Engineer: The target is a DNA-binding transcriptional regulator from Bacillota.

Target sequence: MDGLERRDKIMEVLKDNIQAITGTQMAKMFEVSRQVIVQDIALLRAQGVEIISTSEGYRIYKVKTDTFKRVFCVKHPEDAIEDELYIVVDNGGLLLNTIVSHLAYGEISVDMHLGSRRQVNDFLIRTLSKEFVPLMALTKGNHYHTVEAKSESILDVIENELRQKGYLVEEL

Starting minibinder sequence: SAFDERVEAALMTARILLRAARQELESLLASEREFLEAGRDDADFEEVAEIFRRRRARIEEAERRLERKIERLERLR

A model of the two together, with the target as the first chain:
């Protein structure tokens, strides 16, 4: 078993266990020295895996990759909502939520987590007939999308396409 | 007016992002506390502590930038 395969399996073991696992236990499990396990943990940490050392051994805090977030203020007719959401997901954006600022009710937030056309379609089928459309009408169509992406350049592309379609409300 | 609309859009986007950054910082600080409680004498301590410190610094700088932006925008209202 090479080091890459061993480190992948270490991550699986740490994810599957409720309790912490000692370096000695992992050394026995993988038939390597304890020093090799310490090196493996260090390499995983350097790669961004959040491994916590406790008095009872190692635990993994779920791996988080760095991402970028941007909020777009948009305004468009109701029939453009599908096109707007497709711009986000087609370019590699994850739509986390939509936020509407209402004069009487304050801020209203709808969690979405949409990353594909299929997810957009399913969401629109469930919500446009009942709740989401009236919120947009109450605010004259202005709303805010929080979008997450793997790079700033993805967010730049999304912004430019929203601008070219005339959906984007520009900042100062 | 169009100017007023753009000021309000900028304020709202900055406030949403600031709230998200604060939530991310709270989560990171909780993870860091757990790490410090458990791992202070580990051979990997300094390397992992550096990961937390870099992430914390990035989030705190974003917070400061957004706070300054909100202050400037409020003066335009």
């Amino acid at each position: 078993m090479d080091g890459l395969e061993r480190r992948d399996k270490i991550m699986e073991v740490l994810k599957d266990n409720i309790q912490a696992i000692t370096g000695t236990q992992m050394a026995k499990m993988f038939e390597v020295s304890r020093q090799v396990i310490v090196q493996d943990i260090a390499l995983l940490r350097a790669q961004g895996v959040e491994i916590i050392s406790t008095s009872e051994g190692y635990r993994i805090y779920k791996v988080k990759t760095d991402t970028f977030k941007r909020v777009f203020c948009v305004k468009h007719p109701e029939d453009a909502i599908e096109d707007e959401l497709y711009i986000v997901v087609d370019n590699g954006g994850l739509l986390l939520n939509t936020i509407v600022s209402h004069l009487a009710y304050g801020e209203i937030s709808v969690d979405m987590h949409l990353g594909s056309r299929r997810q957009v379609n399913d969401f629109l089928i469930r919500t446009l007939s009942k709740e989401f459309v009236p919120l947009m009408a109450l605010t004259k169509g202005n709303h805010y999308h929080t979008v997450e992406a793997k790079s700033e350049s993805i967010l730049d592309v999304i912004e430019n396409e929203l601008r070219q379609k005339g959906y984007l409300v520009e900042e100062l | 007016s169009a100017f007023d609309e753009r000021v309000e859009a900028a304020l709202m986007t900055a406030r949403i992002l600031l709230r998200a950054a604060r939530q991310e910082l709270e989560s990171l600080l909780a993870s860091e506390r757990e790490f410090l409680e458990a791992g202070r004498d580990d051979a990997d301590f300094e390397e992992v502590a550096e990961i937390f410190r870099r992430r914390r610094a990035r989030i705190e700088e974003a917070e400061r930038r957004l706070e300054r932006k909100i202050e400037r925008l409020e003066r335009l209202r």

Analyst: All the structures and binding outcomes here are computed predictions, not measurements.

Engineer: The first round makes Asp44Lys and Lys69Arg in the binder's second helix. What is the consequence for binding?

Analyst: Enhanced predicted binding, so both mutations carry forward. Binder position 44 gives up a salt bridge with target Arg45 and rests against target Ile52, while binder Arg69 keeps the salt bridge lysine made with target Glu171. The pose also shifts, and binder Arg6 gains a backbone hydrogen bond with target Leu172. Neither mutation can be credited alone.

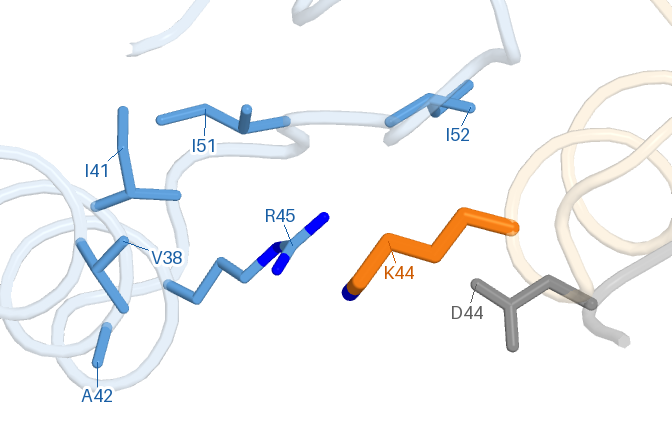
Asp44Lys near target Arg45 and Ile52, with the old side chain gray, the new one orange and target residues blue. These views use one predicted model apiece and draw its polar contacts as dashes; a bond that most other predictions lack is treated as absent in the text.

Engineer: Would you rate Phe3Ala, in the first helix, as positive, negative or null for affinity?

Analyst: Null in the prediction, so the running best stays. The ring lies against target Leu172, and alanine makes no lasting contact. Binder Val7 now reaches that leucine, which may compensate.

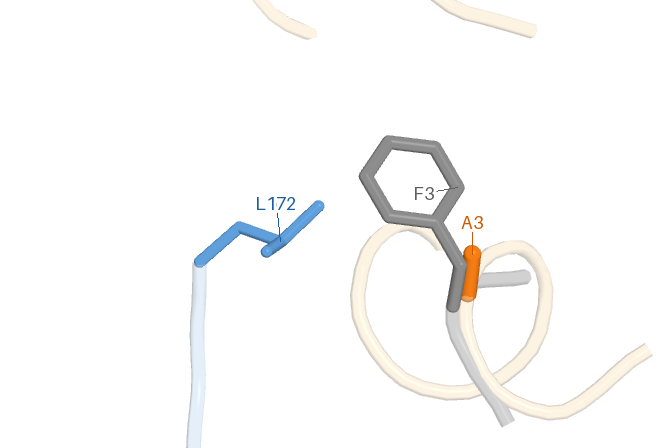
Phe3Ala beside target Leu172.

Engineer: How does Phe3Arg with Arg69Asn change binding?

Analyst: It erodes predicted binding, and the pair is dropped. Binder position 3 loses target Leu172, and the short, neutral Asn69 loses the salt bridge to target Glu171. Since removing the ring was tolerated before, I suspect the lost bridge, though arginine at position 3 may have its own cost.

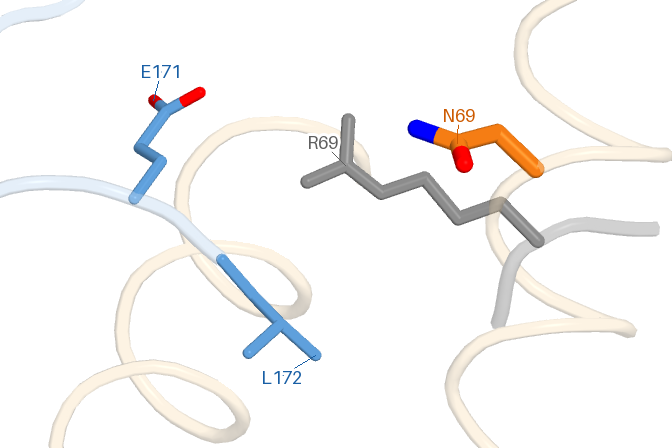
Arg69Asn near target Glu171 and Leu172.

Engineer: Does the variant with Leu17Phe and Arg69Lys gain or lose affinity against the running best?

Analyst: It loses a great deal of predicted affinity and is discarded. Binder Leu17 sits against the target strand carrying Lys69, Arg70 and Val71. The variant cannot be placed reliably, so there are no new contacts to read. Lysine at binder position 69 reached target Glu171 in the starting design, which makes crowding by the rigid ring the likelier cause, though unproven.

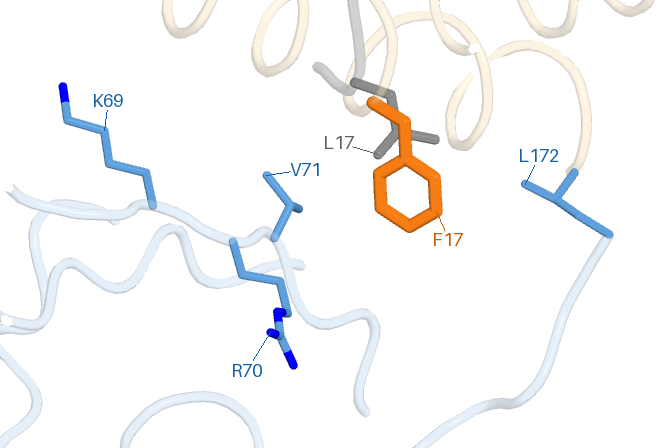
Leu17Phe beside target Lys69, Arg70 and Val71.

Engineer: What do Ala10Gly and Thr13Pro together mean for binding?

Analyst: Essentially unaltered binding in the model, and neither is kept. Binder position 10 only grazes the target either way. Pro13 retains threonine's contacts with target Val71 and Tyr144 but loses the hydrogen bond to Glu171, which therefore looks dispensable. Glycine and proline both tend to destabilise helices, a cost this result may not reflect.

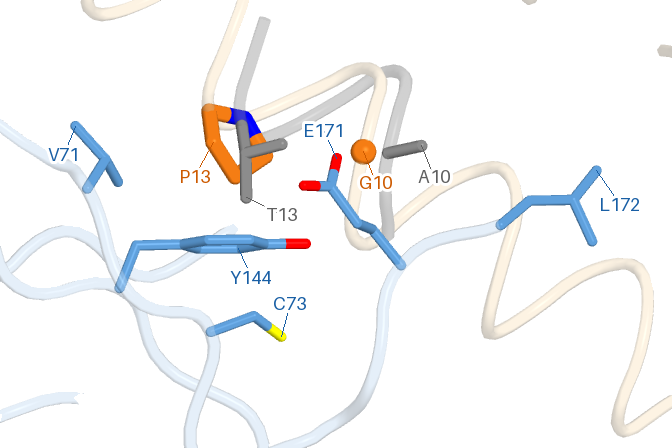
Thr13Pro and Ala10Gly near target Val71, Tyr144 and Glu171.

Engineer: How do you rate Met12Phe for affinity?

Analyst: Strongly negative, by the prediction, so methionine stays. It lies against target Glu107 and Tyr144, and the ring keeps those while adding Ile99 and Ser101. Binder Arg6 loses its backbone hydrogen bond to target Leu172, but that also happened harmlessly with Phe3Ala. The contacts do not explain this drop.

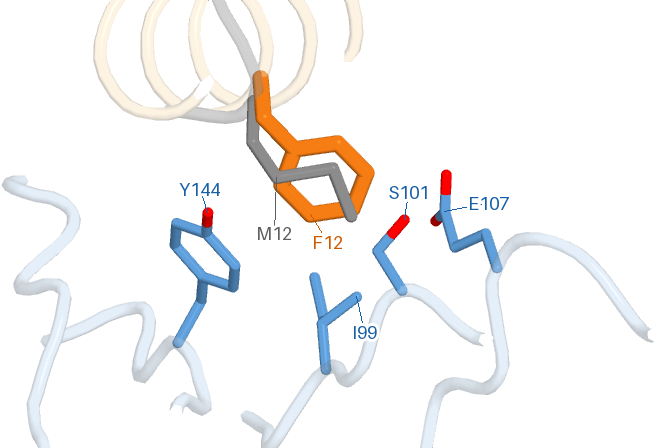
Met12Phe among target Ile99, Ser101, Glu107 and Tyr144.

Engineer: How does Glu8Asp with Ile16Ala change binding?

Analyst: It sharply erodes modelled binding, and we keep neither. Binder position 8 just brushes target Tyr144 before and after. Binder Ile16 covers a hydrophobic patch of target Val71, Ile99 and Tyr144, whereas alanine reaches only Val71. Leaving that patch underfilled is the probable cause, although the two mutations are not separated.

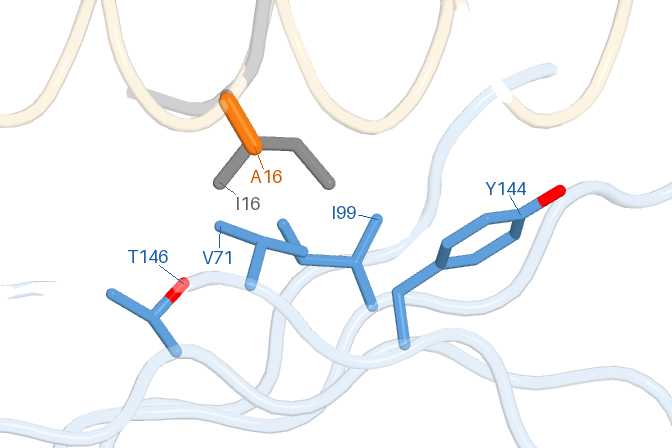
Ile16Ala facing target Val71, Ile99 and Tyr144.

Engineer: Does Lys44Glu gain or lose affinity compared with the running best?

Analyst: It loses predicted affinity, so lysine remains. Glutamate keeps the contact with target Ile52, adds Thr54 and forms a salt bridge with Arg59. Elsewhere, binder Ile51 and Phe52 come away from target Val63, and binder Leu17 from target Arg70. The new polar contacts may come at the expense of more useful packing.

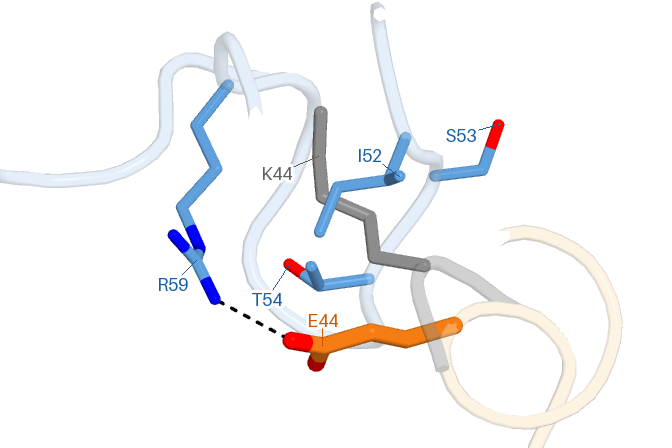
Lys44Glu near target Ile52, Thr54 and Arg59, with the old binder laid onto the new pose.

Engineer: Summarise what Ala21Tyr does to binding.

Analyst: Enhanced binding is predicted, and Tyr21 joins the running best. Alanine at this first-helix position has no steady partner. Tyrosine lies along target Lys69 and hydrogen-bonds to its backbone, a job that suits a long aromatic side chain with a polar tip. Binder Arg58 also picks up target Thr67 and Phe68, so the benefit may be spread along this stretch.

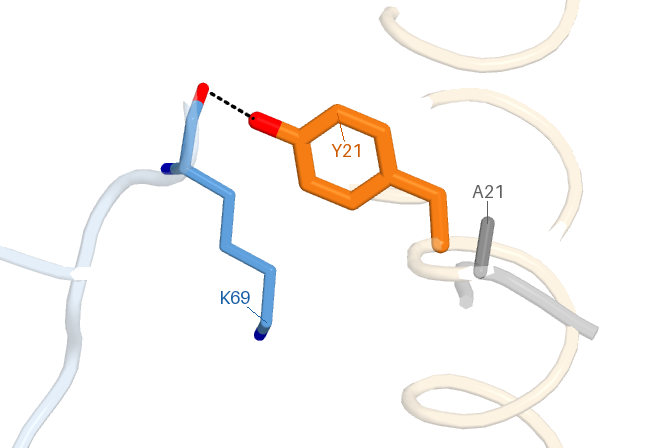
Ala21Tyr beside target Lys69.

Engineer: Is Val7Leu with Tyr21Thr positive, negative or null?

Analyst: Most likely null, on the prediction, so Val7 and Tyr21 stay. Binder Leu7 meets target Leu172 just as valine does. Thr21 loses target Lys69, and binder Arg58 loses its hydrogen bond to target Thr67. Leucine might be compensating, but the contacts do not show it, so tyrosine's interactions cannot be called essential.

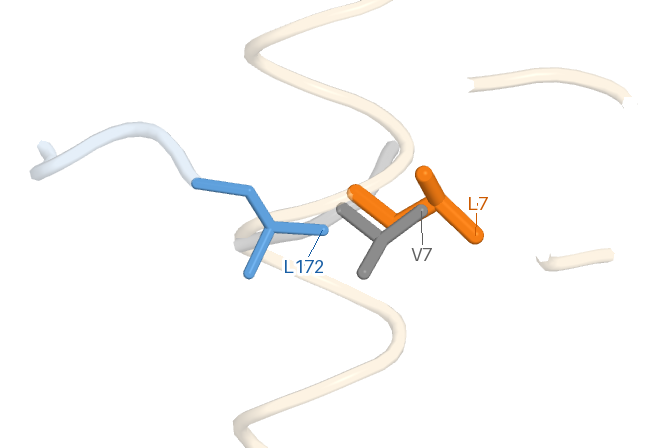
Val7Leu next to target Leu172.

Engineer: Briefly, what does Ala9Ser do?

Analyst: It leaves predicted binding as is and is not adopted. Both small residues only skim target Cys73, Tyr144 and Val169, and the added hydroxyl finds no evident partner.

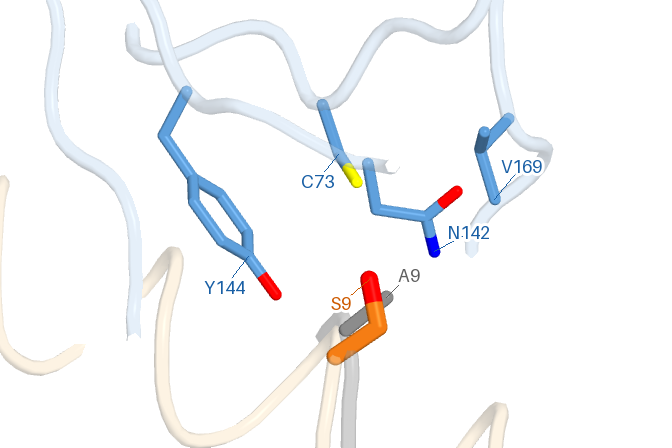
Ala9Ser near target Cys73, Tyr144 and Val169.

Engineer: Does Glu8Lys with Met12Tyr gain or lose affinity?

Analyst: Neither; computed affinity is about conserved, and the running best stands. Binder Lys8 loses glutamate's faint contact with target Tyr144. Binder Tyr12 keeps target Tyr144 and exchanges Glu107 for Ser101. So the penalty for phenylalanine is no general ban on rings here. The hydroxyl may suit this partly polar site, though the accompanying mutation and the presence of Tyr21 cloud the comparison.

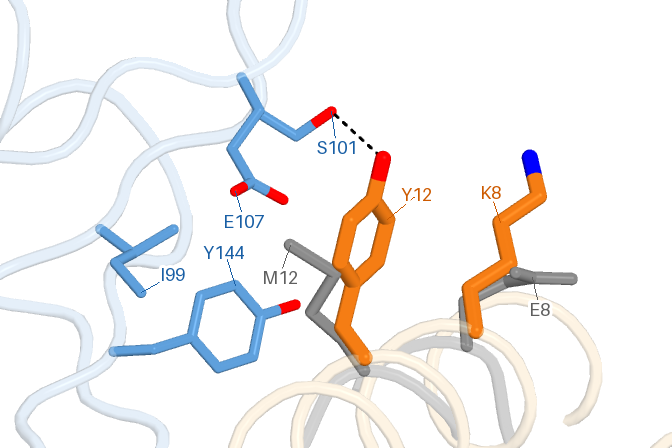
Met12Tyr and Glu8Lys near target Ser101, Glu107 and Tyr144.

Engineer: What is the binding consequence of Ser31Glu?

Analyst: Little or no predicted change, so serine stays. Binder Ser31 has a backbone hydrogen bond with target Tyr61. Glutamate also hydrogen-bonds to Tyr61 and adds a salt bridge with target Lys64. Surface salt bridges often barely repay the cost of shedding water, which may apply here.

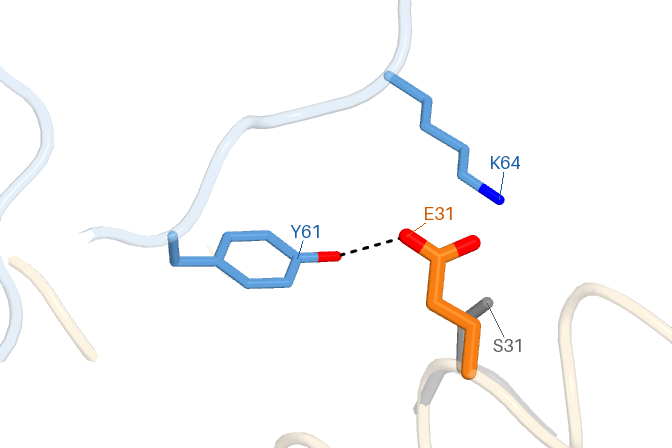
Ser31Glu beside target Tyr61 and Lys64.

Engineer: Rate Ile16Val with Phe35Tyr for affinity.

Analyst: Null, as modelled, and neither carries forward. Binder Val16 lets go of target Tyr144 but still touches Val71 and Ile99. Binder Tyr35 keeps target Tyr61 and loses Ile52. Set beside the alanine round, this suggests that position 16 needs enough hydrophobic bulk to reach target Ile99.

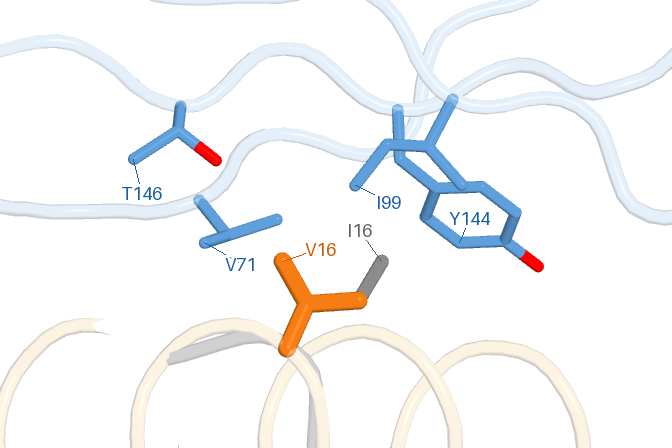
Ile16Val facing target Val71, Ile99 and Tyr144.

Engineer: How do Arg6Phe and Ala9Arg together affect binding?

Analyst: They erode predicted binding and are set aside. Binder Arg6 hydrogen-bonds to the backbone of target Glu170 and lies against Leu172, while phenylalanine merely grazes Glu170. Binder Arg9 presses against target Cys73 and Val169, and binder Val7 slips off Leu172. Either the loss of a positive charge near this acidic tail or the extra bulk at position 9 could be responsible.

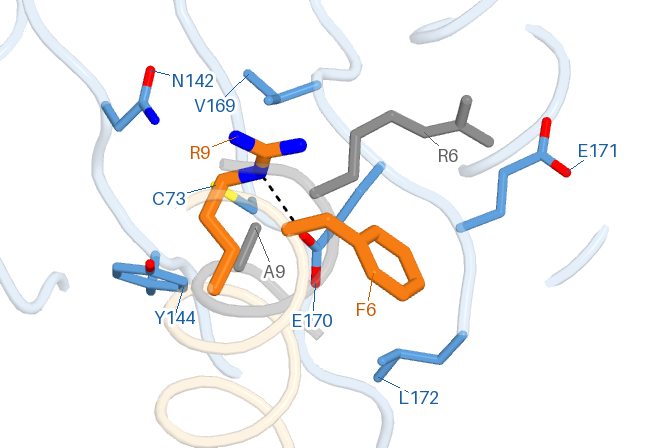
Ala9Arg and Arg6Phe near target Cys73, Val169, Glu170 and Leu172.

Engineer: Does the variant with Glu24Val and Phe52His gain or lose affinity?

Analyst: It loses predicted affinity by a wide margin, so both are rejected. Binder Glu24 forms a salt bridge with target Lys69, though it also sits near the like-charged Asp66; valine offers Lys69 only nonpolar contact. Binder Phe52, in the second helix, nestles against target Tyr61 and Val63, and the more polar histidine holds neither. The pose shifts, with binder Phe3 and Val7 leaving target Leu172. Either mutation could be the trigger.

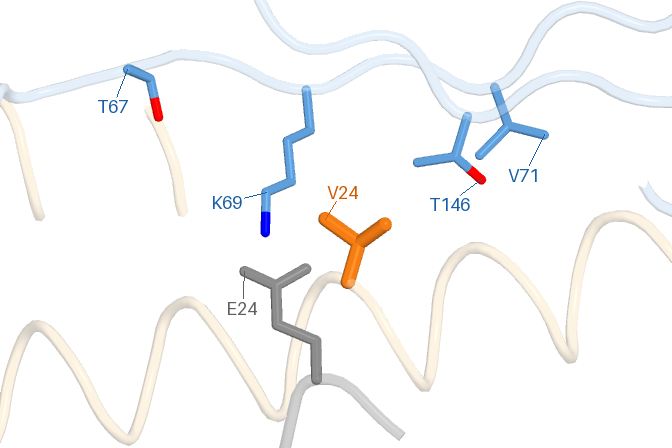
Glu24Val near target Thr67, Lys69 and Val71.

Engineer: Summarise the effect of Leu76Ile on binding.

Analyst: Unaltered binding is expected, and leucine is retained. This position at the end of the binder's second helix has only glancing contact with target Leu172 in either form, so the branching probably matters little.

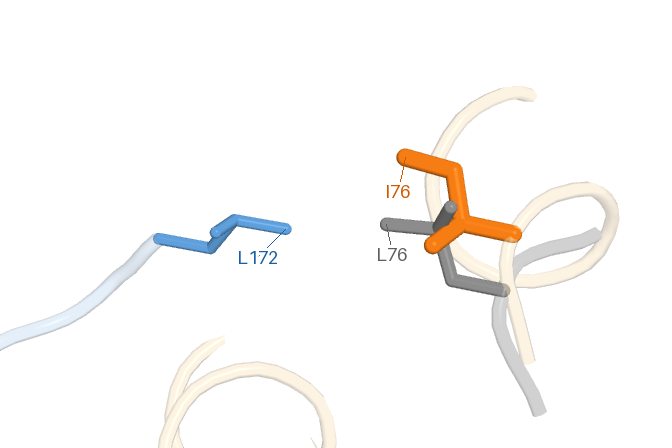
Leu76Ile near target Leu172.

Engineer: Is Arg6Lys with Glu24Asn positive, negative or null?

Analyst: Null, going by the prediction, so the running best is unchanged. Binder Lys6 keeps the positive charge and the contact with target Leu172, but not the hydrogen bond to Glu170. Binder Asn24 replaces the salt bridge to target Lys69 with a hydrogen bond and removes the like-charge approach to Asp66. Neither original bond looks indispensable, which shifts some suspicion for the earlier large drop toward Phe52His.

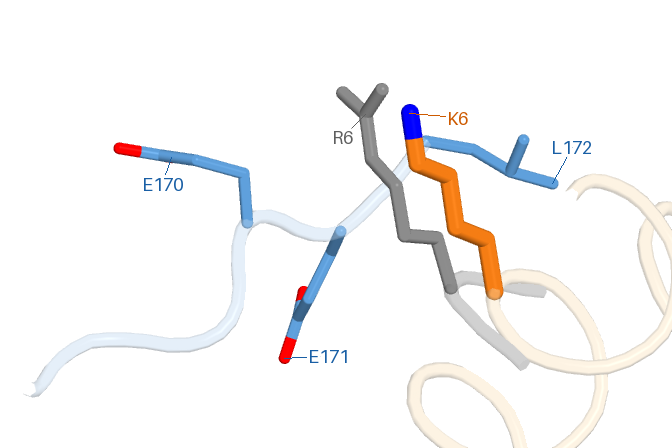
Arg6Lys beside target Glu170, Glu171 and Leu172.

Engineer: Which design is best overall?

Analyst: The one carrying Asp44Lys, Lys69Arg and Ala21Tyr. Its predicted binding is far better than the starting design's, and its interface is modelled with confidence. In this complex, binder Lys44 forms a salt bridge with target Glu50.

Final sequence: SAFDERVEAALMTARILLRAYRQELESLLASEREFLEAGRDDAKFEEVAEIFRRRRARIEEAERRLERRIERLERLR

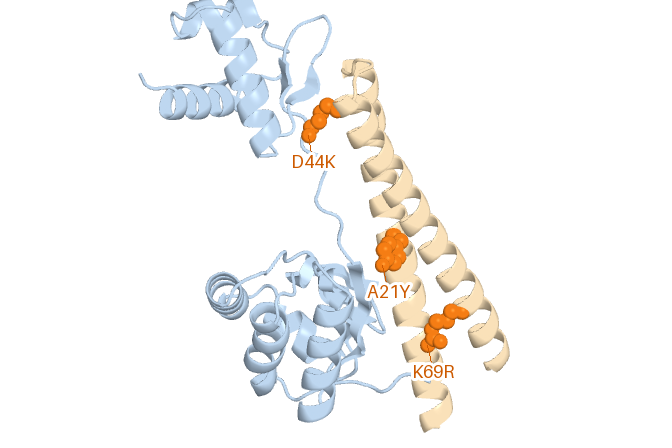
The whole final complex, with the target pale blue, the binder pale orange and the side chains that differ from the start as orange spheres.

Engineer: So what does this target want from a binder?

Analyst: The predictions favor a helix laying hydrophobic side chains across the target's strands around Val71, Ile99 and Tyr144. That means isoleucine or valine at binder position 16, leucine at 17, and methionine or possibly tyrosine at 12. Tyrosine at binder position 21 is favored beside target Lys69, though threonine is tolerated together with Val7Leu. Binder Phe52 appears to support a second patch at target Tyr61 and Val63.

Around these patches, the predictions favor positive residues at binder positions 6 and 69, facing the target's acidic tail, lysine over glutamate at 44, and a polar partner for target Lys69 at 24. Binder positions 3, 7, 31 and 76 look more forgiving, as does 9 while it stays small.

The clearest mutations to avoid are Met12Phe and Lys44Glu, which lower predicted binding on their own despite making new contacts. Ile16Ala, Leu17Phe, Phe52His, Arg69Asn, Arg6Phe and Ala9Arg also deserve caution, although each is seen only as part of a pair.